An antibody Fv against a DUF5615 domain-containing protein

The surface this antibody covers is made of two helical stretches and a short loop, with oily side chains lying close to charged ones. It belongs to a DUF5615 domain-containing protein from Betaproteobacteria. None of these binders has been made or tested, so every structure and outcome is a prediction.

Target sequence: MKILLDQGLPRTLATLLREIGWDVQHVSERGMSKAQDIAIIALAQKEQRMVVTLDADFHAHLAVSEAIGPSVLRIRMEGQKAEHLAPLIINVLSIAKDEINQGAMITLAKGKVHIKLLPISK

Starting design: VH: EVQLVESGGGLVKPGGSLKLSCTASGFIENVIQMSWVRQTPEKRLEWVAFINIFEDTIYYPDTVKGRFTISRDNAENTLYLQMSSLKSEDTAIYYCARKKLGGRDYWGLGTTLTVSS VL: DIQMTQSPSSLSASLGGRVTITCKASQDVKDLLAWYQHKPGKGPRLLIHYASTLEPGIPSRFSGSGSGRDYSFSISNLEPEDVATYYCLQSDGTHSFGAGTKLELK

Computed backbone of the complex, before any changes:
């Protein structure tokens, strides 16, 4: 699994998720702490990384471009520490493994997981 | 406390095969990875096999790649190491390990493999 | 594979003293660096992970530091139970131990 965490997520989340053996990077480790969503999507497409974000705008970017990737997980919870987020992300990835491999937009909110296969429409 | 118990070690001739087992005495919550680590007679530690809970990441160093296979049976709470084409340099004490998210790990006491003519 | 160069290979030190062990990685390992203690007849014991985070139950006289490729581990106020072999381990995608440092008391 290859994952890119956007600037809204704690950097230490990348450290915790790496314990699983996945290739996890935070945008700050790529010099992209101020990068726009489109640049993050482009990097994730180039490197075949799933994106994890708090930001609602990734859905709109994927819909407009009719992209088939990258897969995006949007977490609709703010102010959460890395040690709380990591188990939630692990659980989502165990549930949605096949959809993520195909290309999916996934939303996690209050213990509920919503999955839409890419491409998505406006 | 939960204990890990390795078994299946012994004396094997070069070119032989052996399967090691590691059973946990109880349930360990939130295990994210499982491993085999060996200590050689020269007192070197080598990480020889790794598998994560998704089984989508499996690692072997070049010294054992193609000869060793890690696998697990969750119903029996057991980790395996299938070894083939054994060489004298595979002689070691083999430990199993399980790691929880966030650092704490559990280790067995080891089982000894001797590869000798 | 990532090579870990651990120094020194052996140490002899006095009770109550302080020792320092270093590990240099062949590339940046992103603080995915642990320190283990190993005694004969026992499994390895994790002391420190993430370069500097002390495991619960480990005495504060053990410490770790460093980043990137260069890492250090120290034991202060040496006690008889500290006689062991110590290893660094990198876990950035692969797993590599240093060659070990055998600690003895004078």

Numbering runs sequentially along each chain, and binder residues are marked VH or VL. At the start, VH CDR-H2 lies over the target's I20, G21 and W22, while CDR-H3 reaches L16, A86, P87 and I90. VL sits against the target's T15, L16, R18 and E19. Each trial is compared with the parent, the best design up to that point.

Problem: What is the expected binding outcome of VH N52L?

Solution: Probably diminished binding. In the parent, this CDR-H2 asparagine rests against target I20 and hydrogen bonds to its backbone. Leucine is similar in size but cannot make that bond, and the variant has no reliably modelled pose. The polar amide may help locate the loop, so asparagine stays.

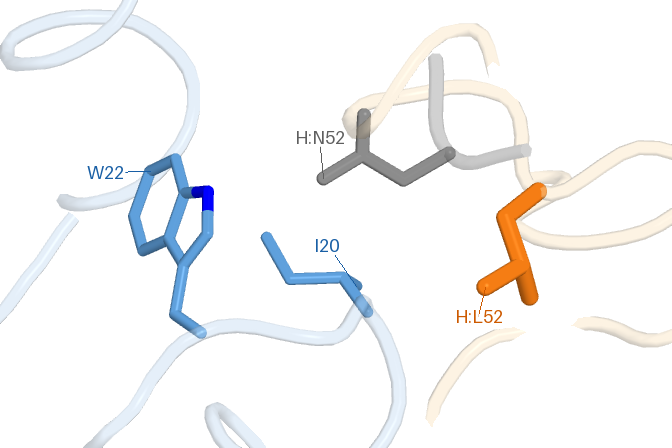
VH N52L near target I20 and W22, with the old side chain in gray, the new one in orange and target residues in blue. Throughout, dashed lines are the polar contacts of just the one model drawn; the text goes by what most predictions agree on, which may be fewer bonds.

Problem: What verdict would you give VH T57R for binding the target?

Solution: Neutral; predicted binding is about flat. Like threonine, arginine lies against target G21 from CDR-H2, and it adds a hydrogen bond to that residue's backbone. Elsewhere VH N30 gains contact with target P87, but VH Q33 loses its bond to the target's E19 backbone, VH F54 leaves target I20, and VL Y50 leaves target L16. Gains and losses may cancel, and the parent is unchanged.

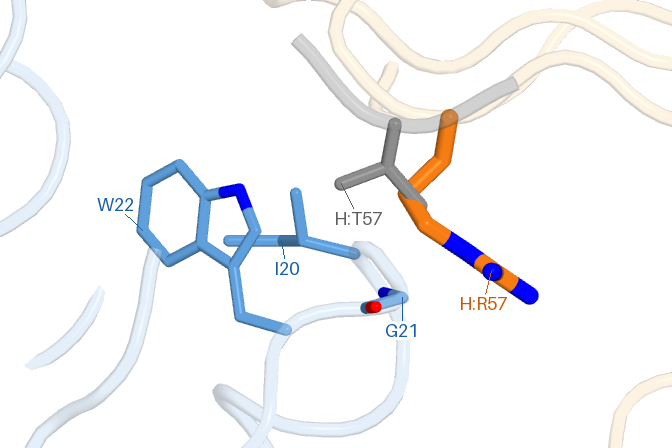
VH T57R beside target I20, G21 and W22.

Problem: How would VL D92F change the interaction with the target?

Solution: It is predicted to strengthen it. The CDR-L3 aspartate has no lasting contact with the target, whereas phenylalanine settles against target R18. An acid might seem the natural partner for arginine, but arginine also offers a long hydrocarbon stem and a flat charged head, both good surfaces for an aromatic ring. That packing plausibly explains the gain, and VL F92 joins the parent.

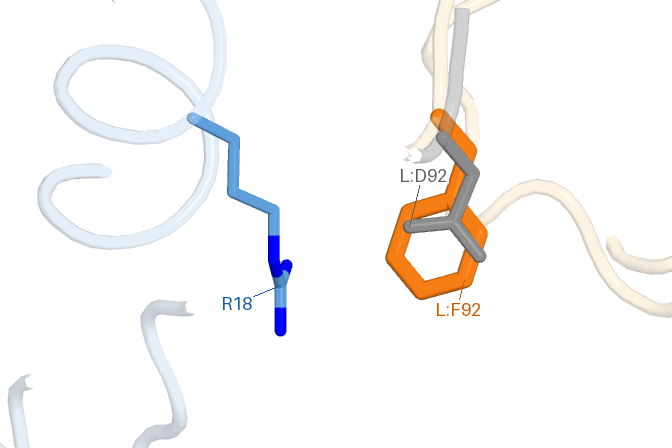
VL D92F with target R18.

Problem: Does VH F54L strengthen how the binder holds onto the target?

Solution: Yes, the prediction is stronger binding. This CDR-H2 phenylalanine touches target I20, W22, I90 and S94, and leucine keeps all but I90. The contacts alone do not explain the gain, though a smaller, more flexible hydrophobe may fit more comfortably between loop and helix. VH L54 is carried forward.

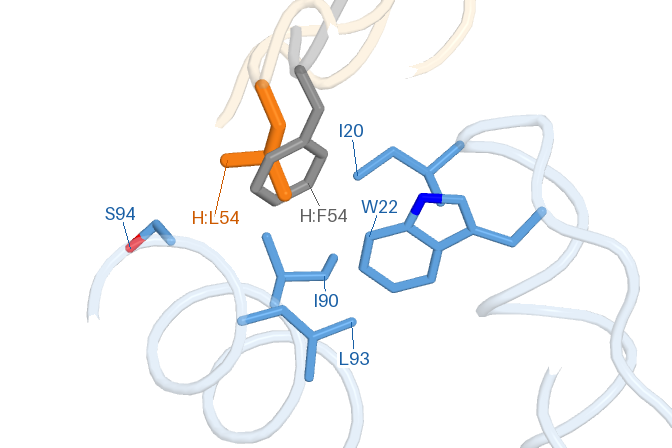
VH F54L among target I20, W22, I90, L93 and S94.

Problem: Is the VL Y50R variant's binding stronger or weaker?

Solution: Neither; it is computed to be about equal. Tyrosine in CDR-L2 covers target T15, L16 and E19 and hydrogen bonds to E19. Arginine retains only T15 and forms no salt bridge. A positive charge near the glutamate might offset the losses, but that is conjecture. The parent keeps tyrosine.

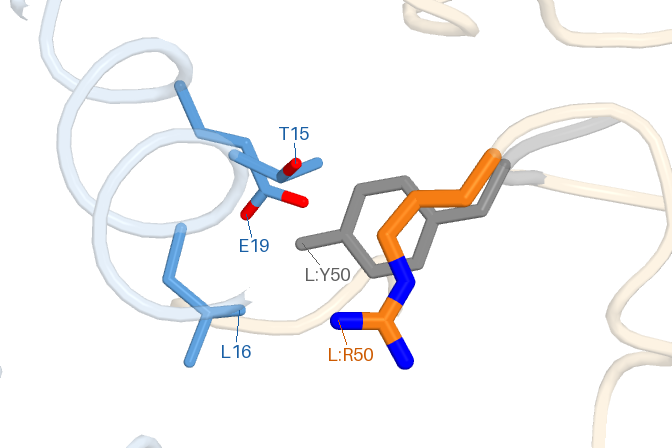
VL Y50R near target T15, L16 and E19.

Problem: What is the expected binding outcome of VH F50M together with VH K99R?

Solution: Probably diminished binding. In CDR-H2, phenylalanine lies against target G21, while methionine finds no steady partner. In CDR-H3, lysine and arginine both merely graze target E19. Glycine leaves its backbone open to a flat ring, so losing the ring is a plausible cause, although the two mutations cannot be separated. Neither is kept.

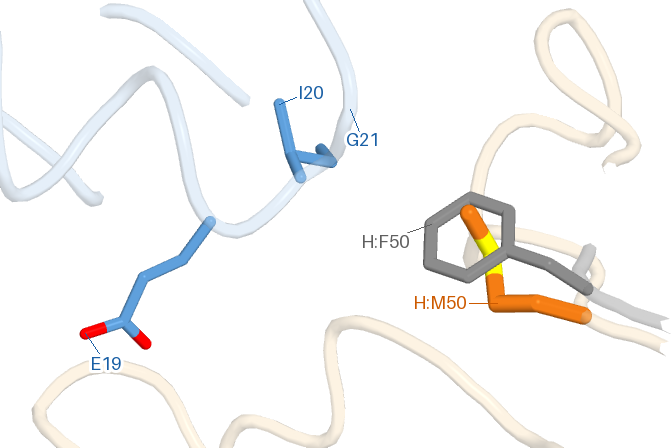
VH F50M near target E19, I20 and G21.

Problem: What verdict would you give VH F50H combined with VH T57D?

Solution: Very unfavourable; predicted binding falls sharply. Histidine, smaller and more polar than phenylalanine, fails to hold the contact with target G21. Aspartate still touches G21, as threonine does, but brings a negative charge next to VH D56. The bond from VH Q33 to the target's E19 backbone also disappears. Either mutation could be responsible, and both are dropped.

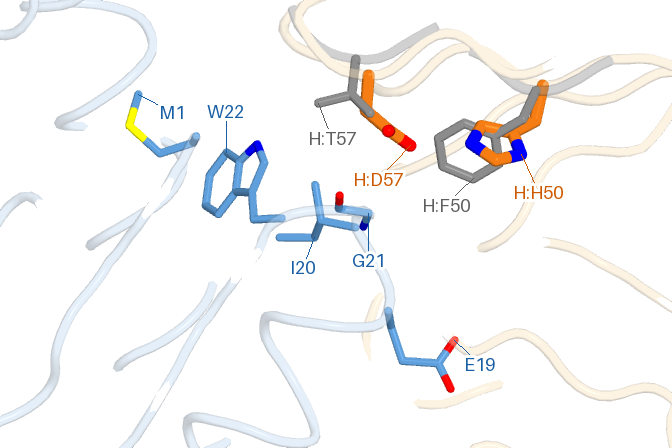
VH F50H and VH T57D around target E19, I20, G21 and W22.

Problem: How would VH T57V and VH L101F together change the interaction with the target?

Solution: They are predicted to strengthen it. Valine swaps threonine's hydroxyl for a methyl and remains against target G21. In CDR-H3, the parent's leucine touches target L16 and P87, while phenylalanine spreads over I20, A86 and I90 as well. VH L54 also picks up target I90. Fuller coverage of the oily patch between the helices is an attractive explanation, but neither mutation is tested alone. Both enter the parent.

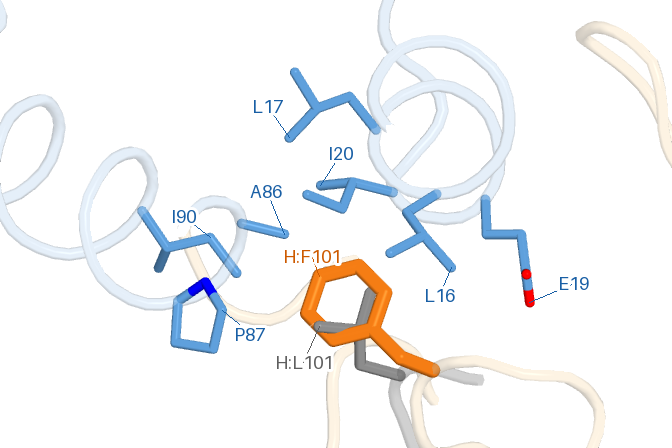
VH L101F among target L16, I20, A86, P87 and I90.

Problem: Does VH I53F with VH V57T strengthen the binder's hold on the target?

Solution: No, modelled binding gets much weaker. In CDR-H2, isoleucine only brushes target I90, whereas phenylalanine presses on both I20 and I90. The restored threonine touches target G21 just as valine does. Added contact evidently need not help: the ring may crowd a patch that VH F101 already covers, and the loss of valine may also matter. The parent stands.

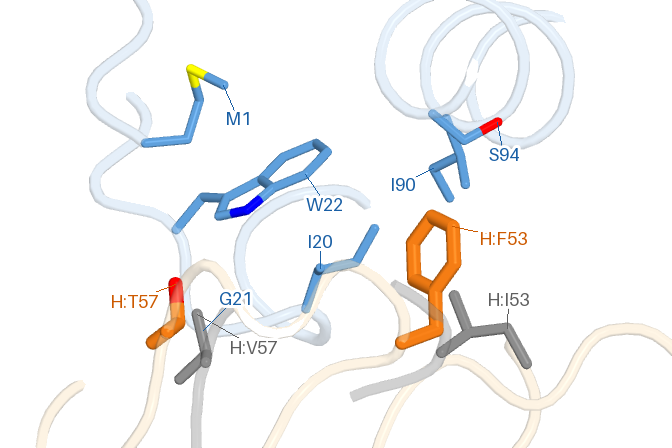
VH I53F and VH V57T near target I20, G21, W22 and I90.

Problem: Which word fits the VH G103L variant's binding, stronger or weaker?

Solution: Weaker, by prediction. This CDR-H3 glycine hardly reaches target E19, and leucine packs against it. A greasy group beside a carboxylate can hinder its hydration, and glycine may permit a loop shape that leucine resists. Either cost could outweigh the new contact, and glycine remains.

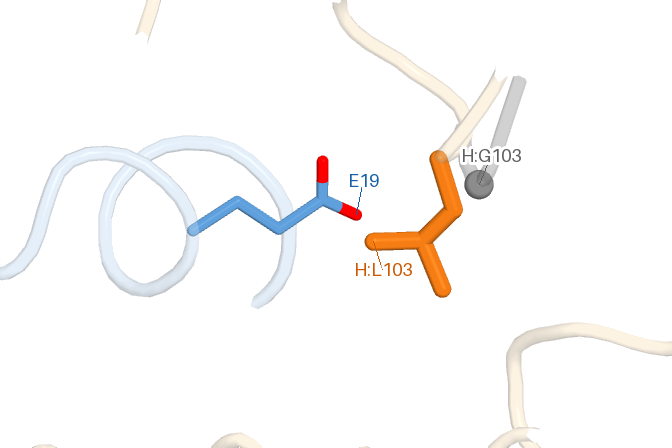
VH G103L next to target E19.

Problem: What is the expected binding outcome of VH M34E?

Solution: Probably improved binding. Neither methionine nor glutamate at this CDR-H1 position makes steady contact with the target, so the contacts offer no explanation. An indirect effect on loop shape is possible. VH E34 becomes part of the parent.

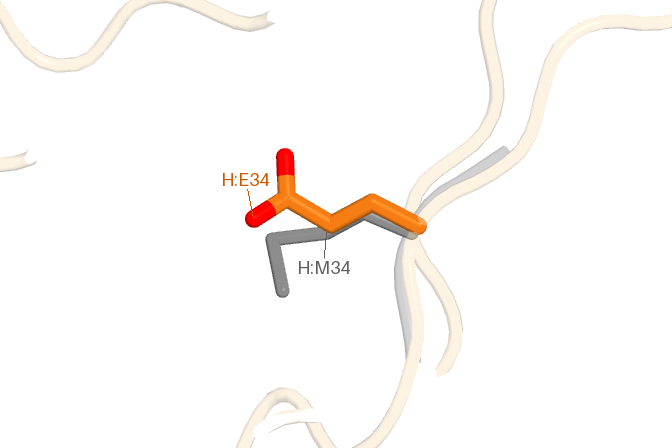
VH M34E, with no target residue close enough to be drawn.

Problem: What verdict would you give VH L54V for binding the target?

Solution: Unfavourable; predicted binding goes down. In the current parent, leucine reaches target W22, I90, L93 and S94. The shorter valine keeps W22 and S94 but loses the hydrophobic I90 and L93. Target I20 meanwhile gains VH F50 as a neighbour and loses VH F101. Together with the phenylalanine result, this suggests a site best filled by a medium-sized side chain. Leucine is retained.

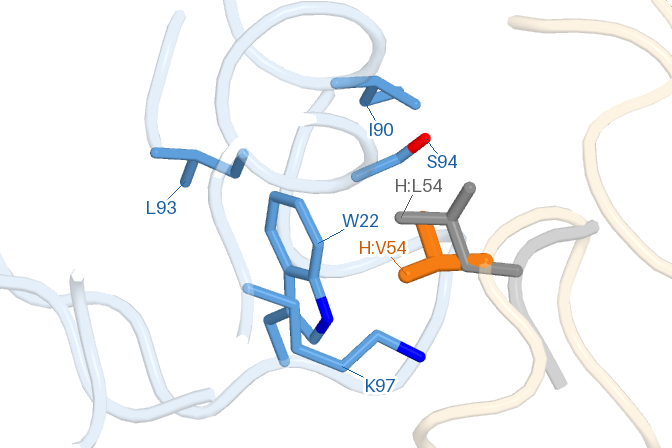
VH L54V facing target W22, I90, L93, S94 and K97.

Problem: How would VH D56I change the interaction with the target?

Solution: It is expected to weaken it greatly. The CDR-H2 aspartate lies against target W22 and hydrogen bonds to it. Isoleucine has no side-chain acceptor, and no dependable pose emerges for the variant. The polar bond may help fix the binder's position, something a plain hydrophobe cannot supply. Aspartate stays.

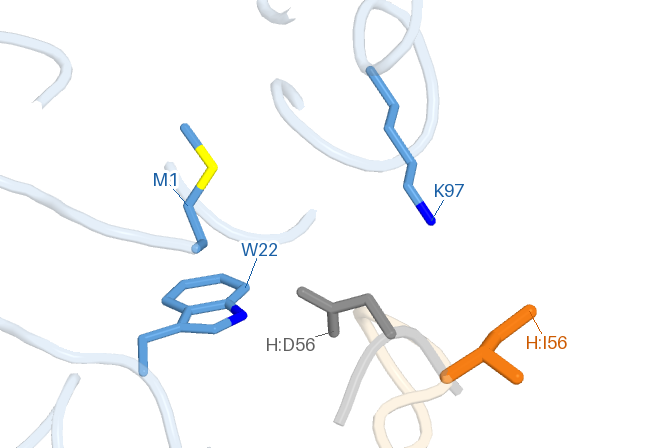
VH D56I laid onto the earlier design's pose, near target M1, W22 and K97.

Problem: Does VL Y50I strengthen how the binder holds onto the target?

Solution: No, binding is predicted to get weaker. Tyrosine here touches target T15 and E19 and hydrogen bonds to E19, while isoleucine touches only T15. Arginine also loses E19 in its trial without a clear penalty, so the missing bond is unlikely to be the whole story. A long side chain with a polar end may suit this spot better than a short, oily one. Tyrosine is kept.

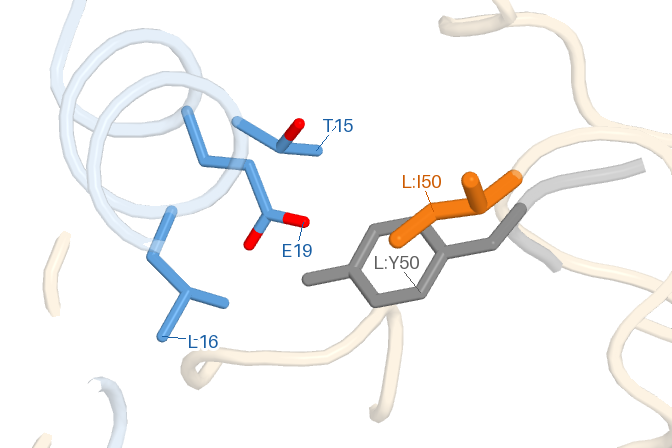
VL Y50I near target T15, L16 and E19.

Problem: Is binding stronger or weaker with VH I32K?

Solution: Much weaker, as computed. Lysine keeps this CDR-H1 isoleucine's contacts with target E19 and I20 and adds a salt bridge to E19. VH F50 gains target I20, VL L32 gains target E19, and VL Y50 gains target L16, while VH Q33 loses its bond to the E19 backbone. The salt bridge may not repay the cost of stripping water from a charge beside the oily I20. The parent is unchanged.

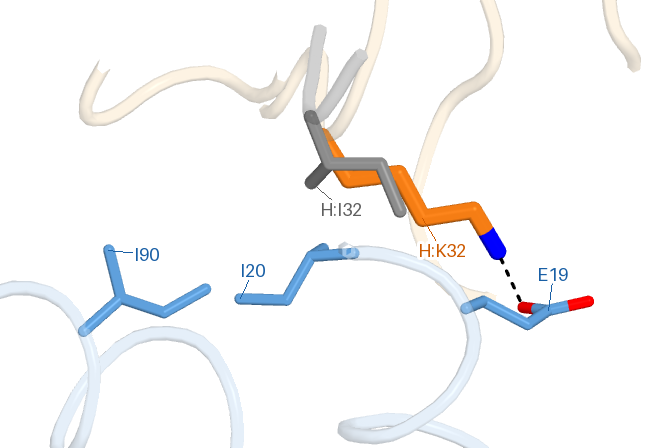
VH I32K beside target E19, I20 and I90.

Problem: What is the expected binding outcome of VH N52H?

Solution: Probably much diminished binding. Asparagine again gives up its packing and backbone hydrogen bond at target I20, and, as with leucine, the variant cannot be placed with confidence. Histidine can form hydrogen bonds, so the position seems to need the amide's particular size and geometry as well as polarity. Asparagine remains.

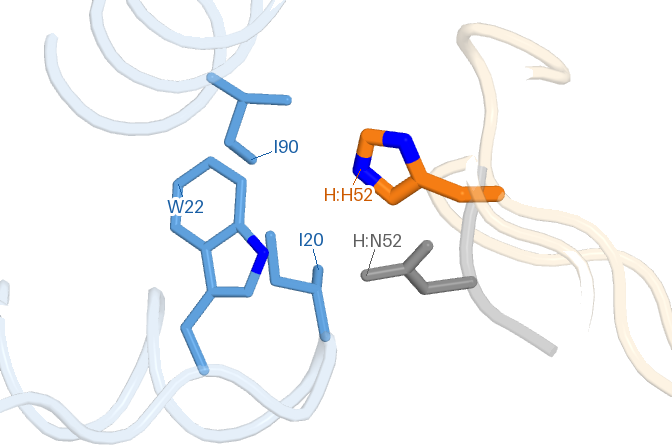
VH N52H near target I20, W22 and I90.

The best design overall carries VH M34E, F54L, T57V and L101F with VL D92F. Its predicted binding is far better than the starting design's, and its interface is modelled with confidence.

Final design: VH: EVQLVESGGGLVKPGGSLKLSCTASGFIENVIQESWVRQTPEKRLEWVAFINILEDVIYYPDTVKGRFTISRDNAENTLYLQMSSLKSEDTAIYYCARKKFGGRDYWGLGTTLTVSS VL: DIQMTQSPSSLSASLGGRVTITCKASQDVKDLLAWYQHKPGKGPRLLIHYASTLEPGIPSRFSGSGSGRDYSFSISNLEPEDVATYYCLQSFGTHSFGAGTKLELK

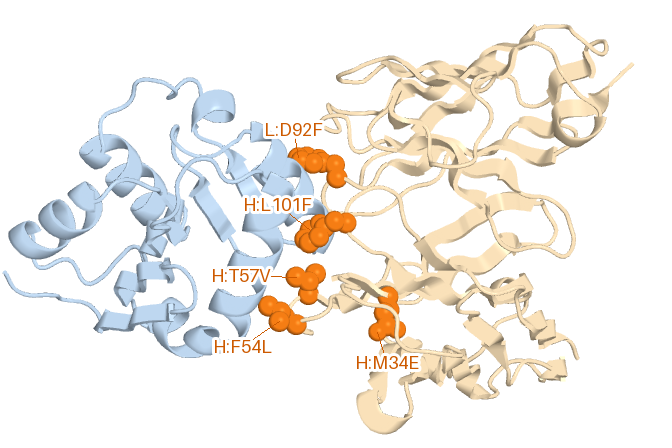
The whole final complex, with the target in pale blue, the binder in pale orange and side chains that differ from the start as orange spheres.

What, then, does this target want? The predictions favor hydrophobic side chains of the right size: leucine at VH 54 against target W22, I90 and L93, isoleucine at VH 32 beside target I20, and an aromatic ring at VL 92 on target R18. They also favor VH F101 between the helices with VH V57 on target G21, though only as a pair. VH F50 appears worth keeping, and VH E34 helps for reasons the contacts do not reveal.

Around that packing, the models favor precise polar partners: VH N52 for the target's I20 backbone and VH D56 for target W22. Target E19 is held by VH Q33, the VH G102 backbone and VL Y50, where arginine is tolerated. The predictions argue against replacing VH N52 or D56, shortening VH L54, placing a charge at VH 32 or isoleucine at VL 50, and adding bulk at VH 103 or perhaps VH 53. On this surface, a new contact appears to help only when the side chain suits its surroundings.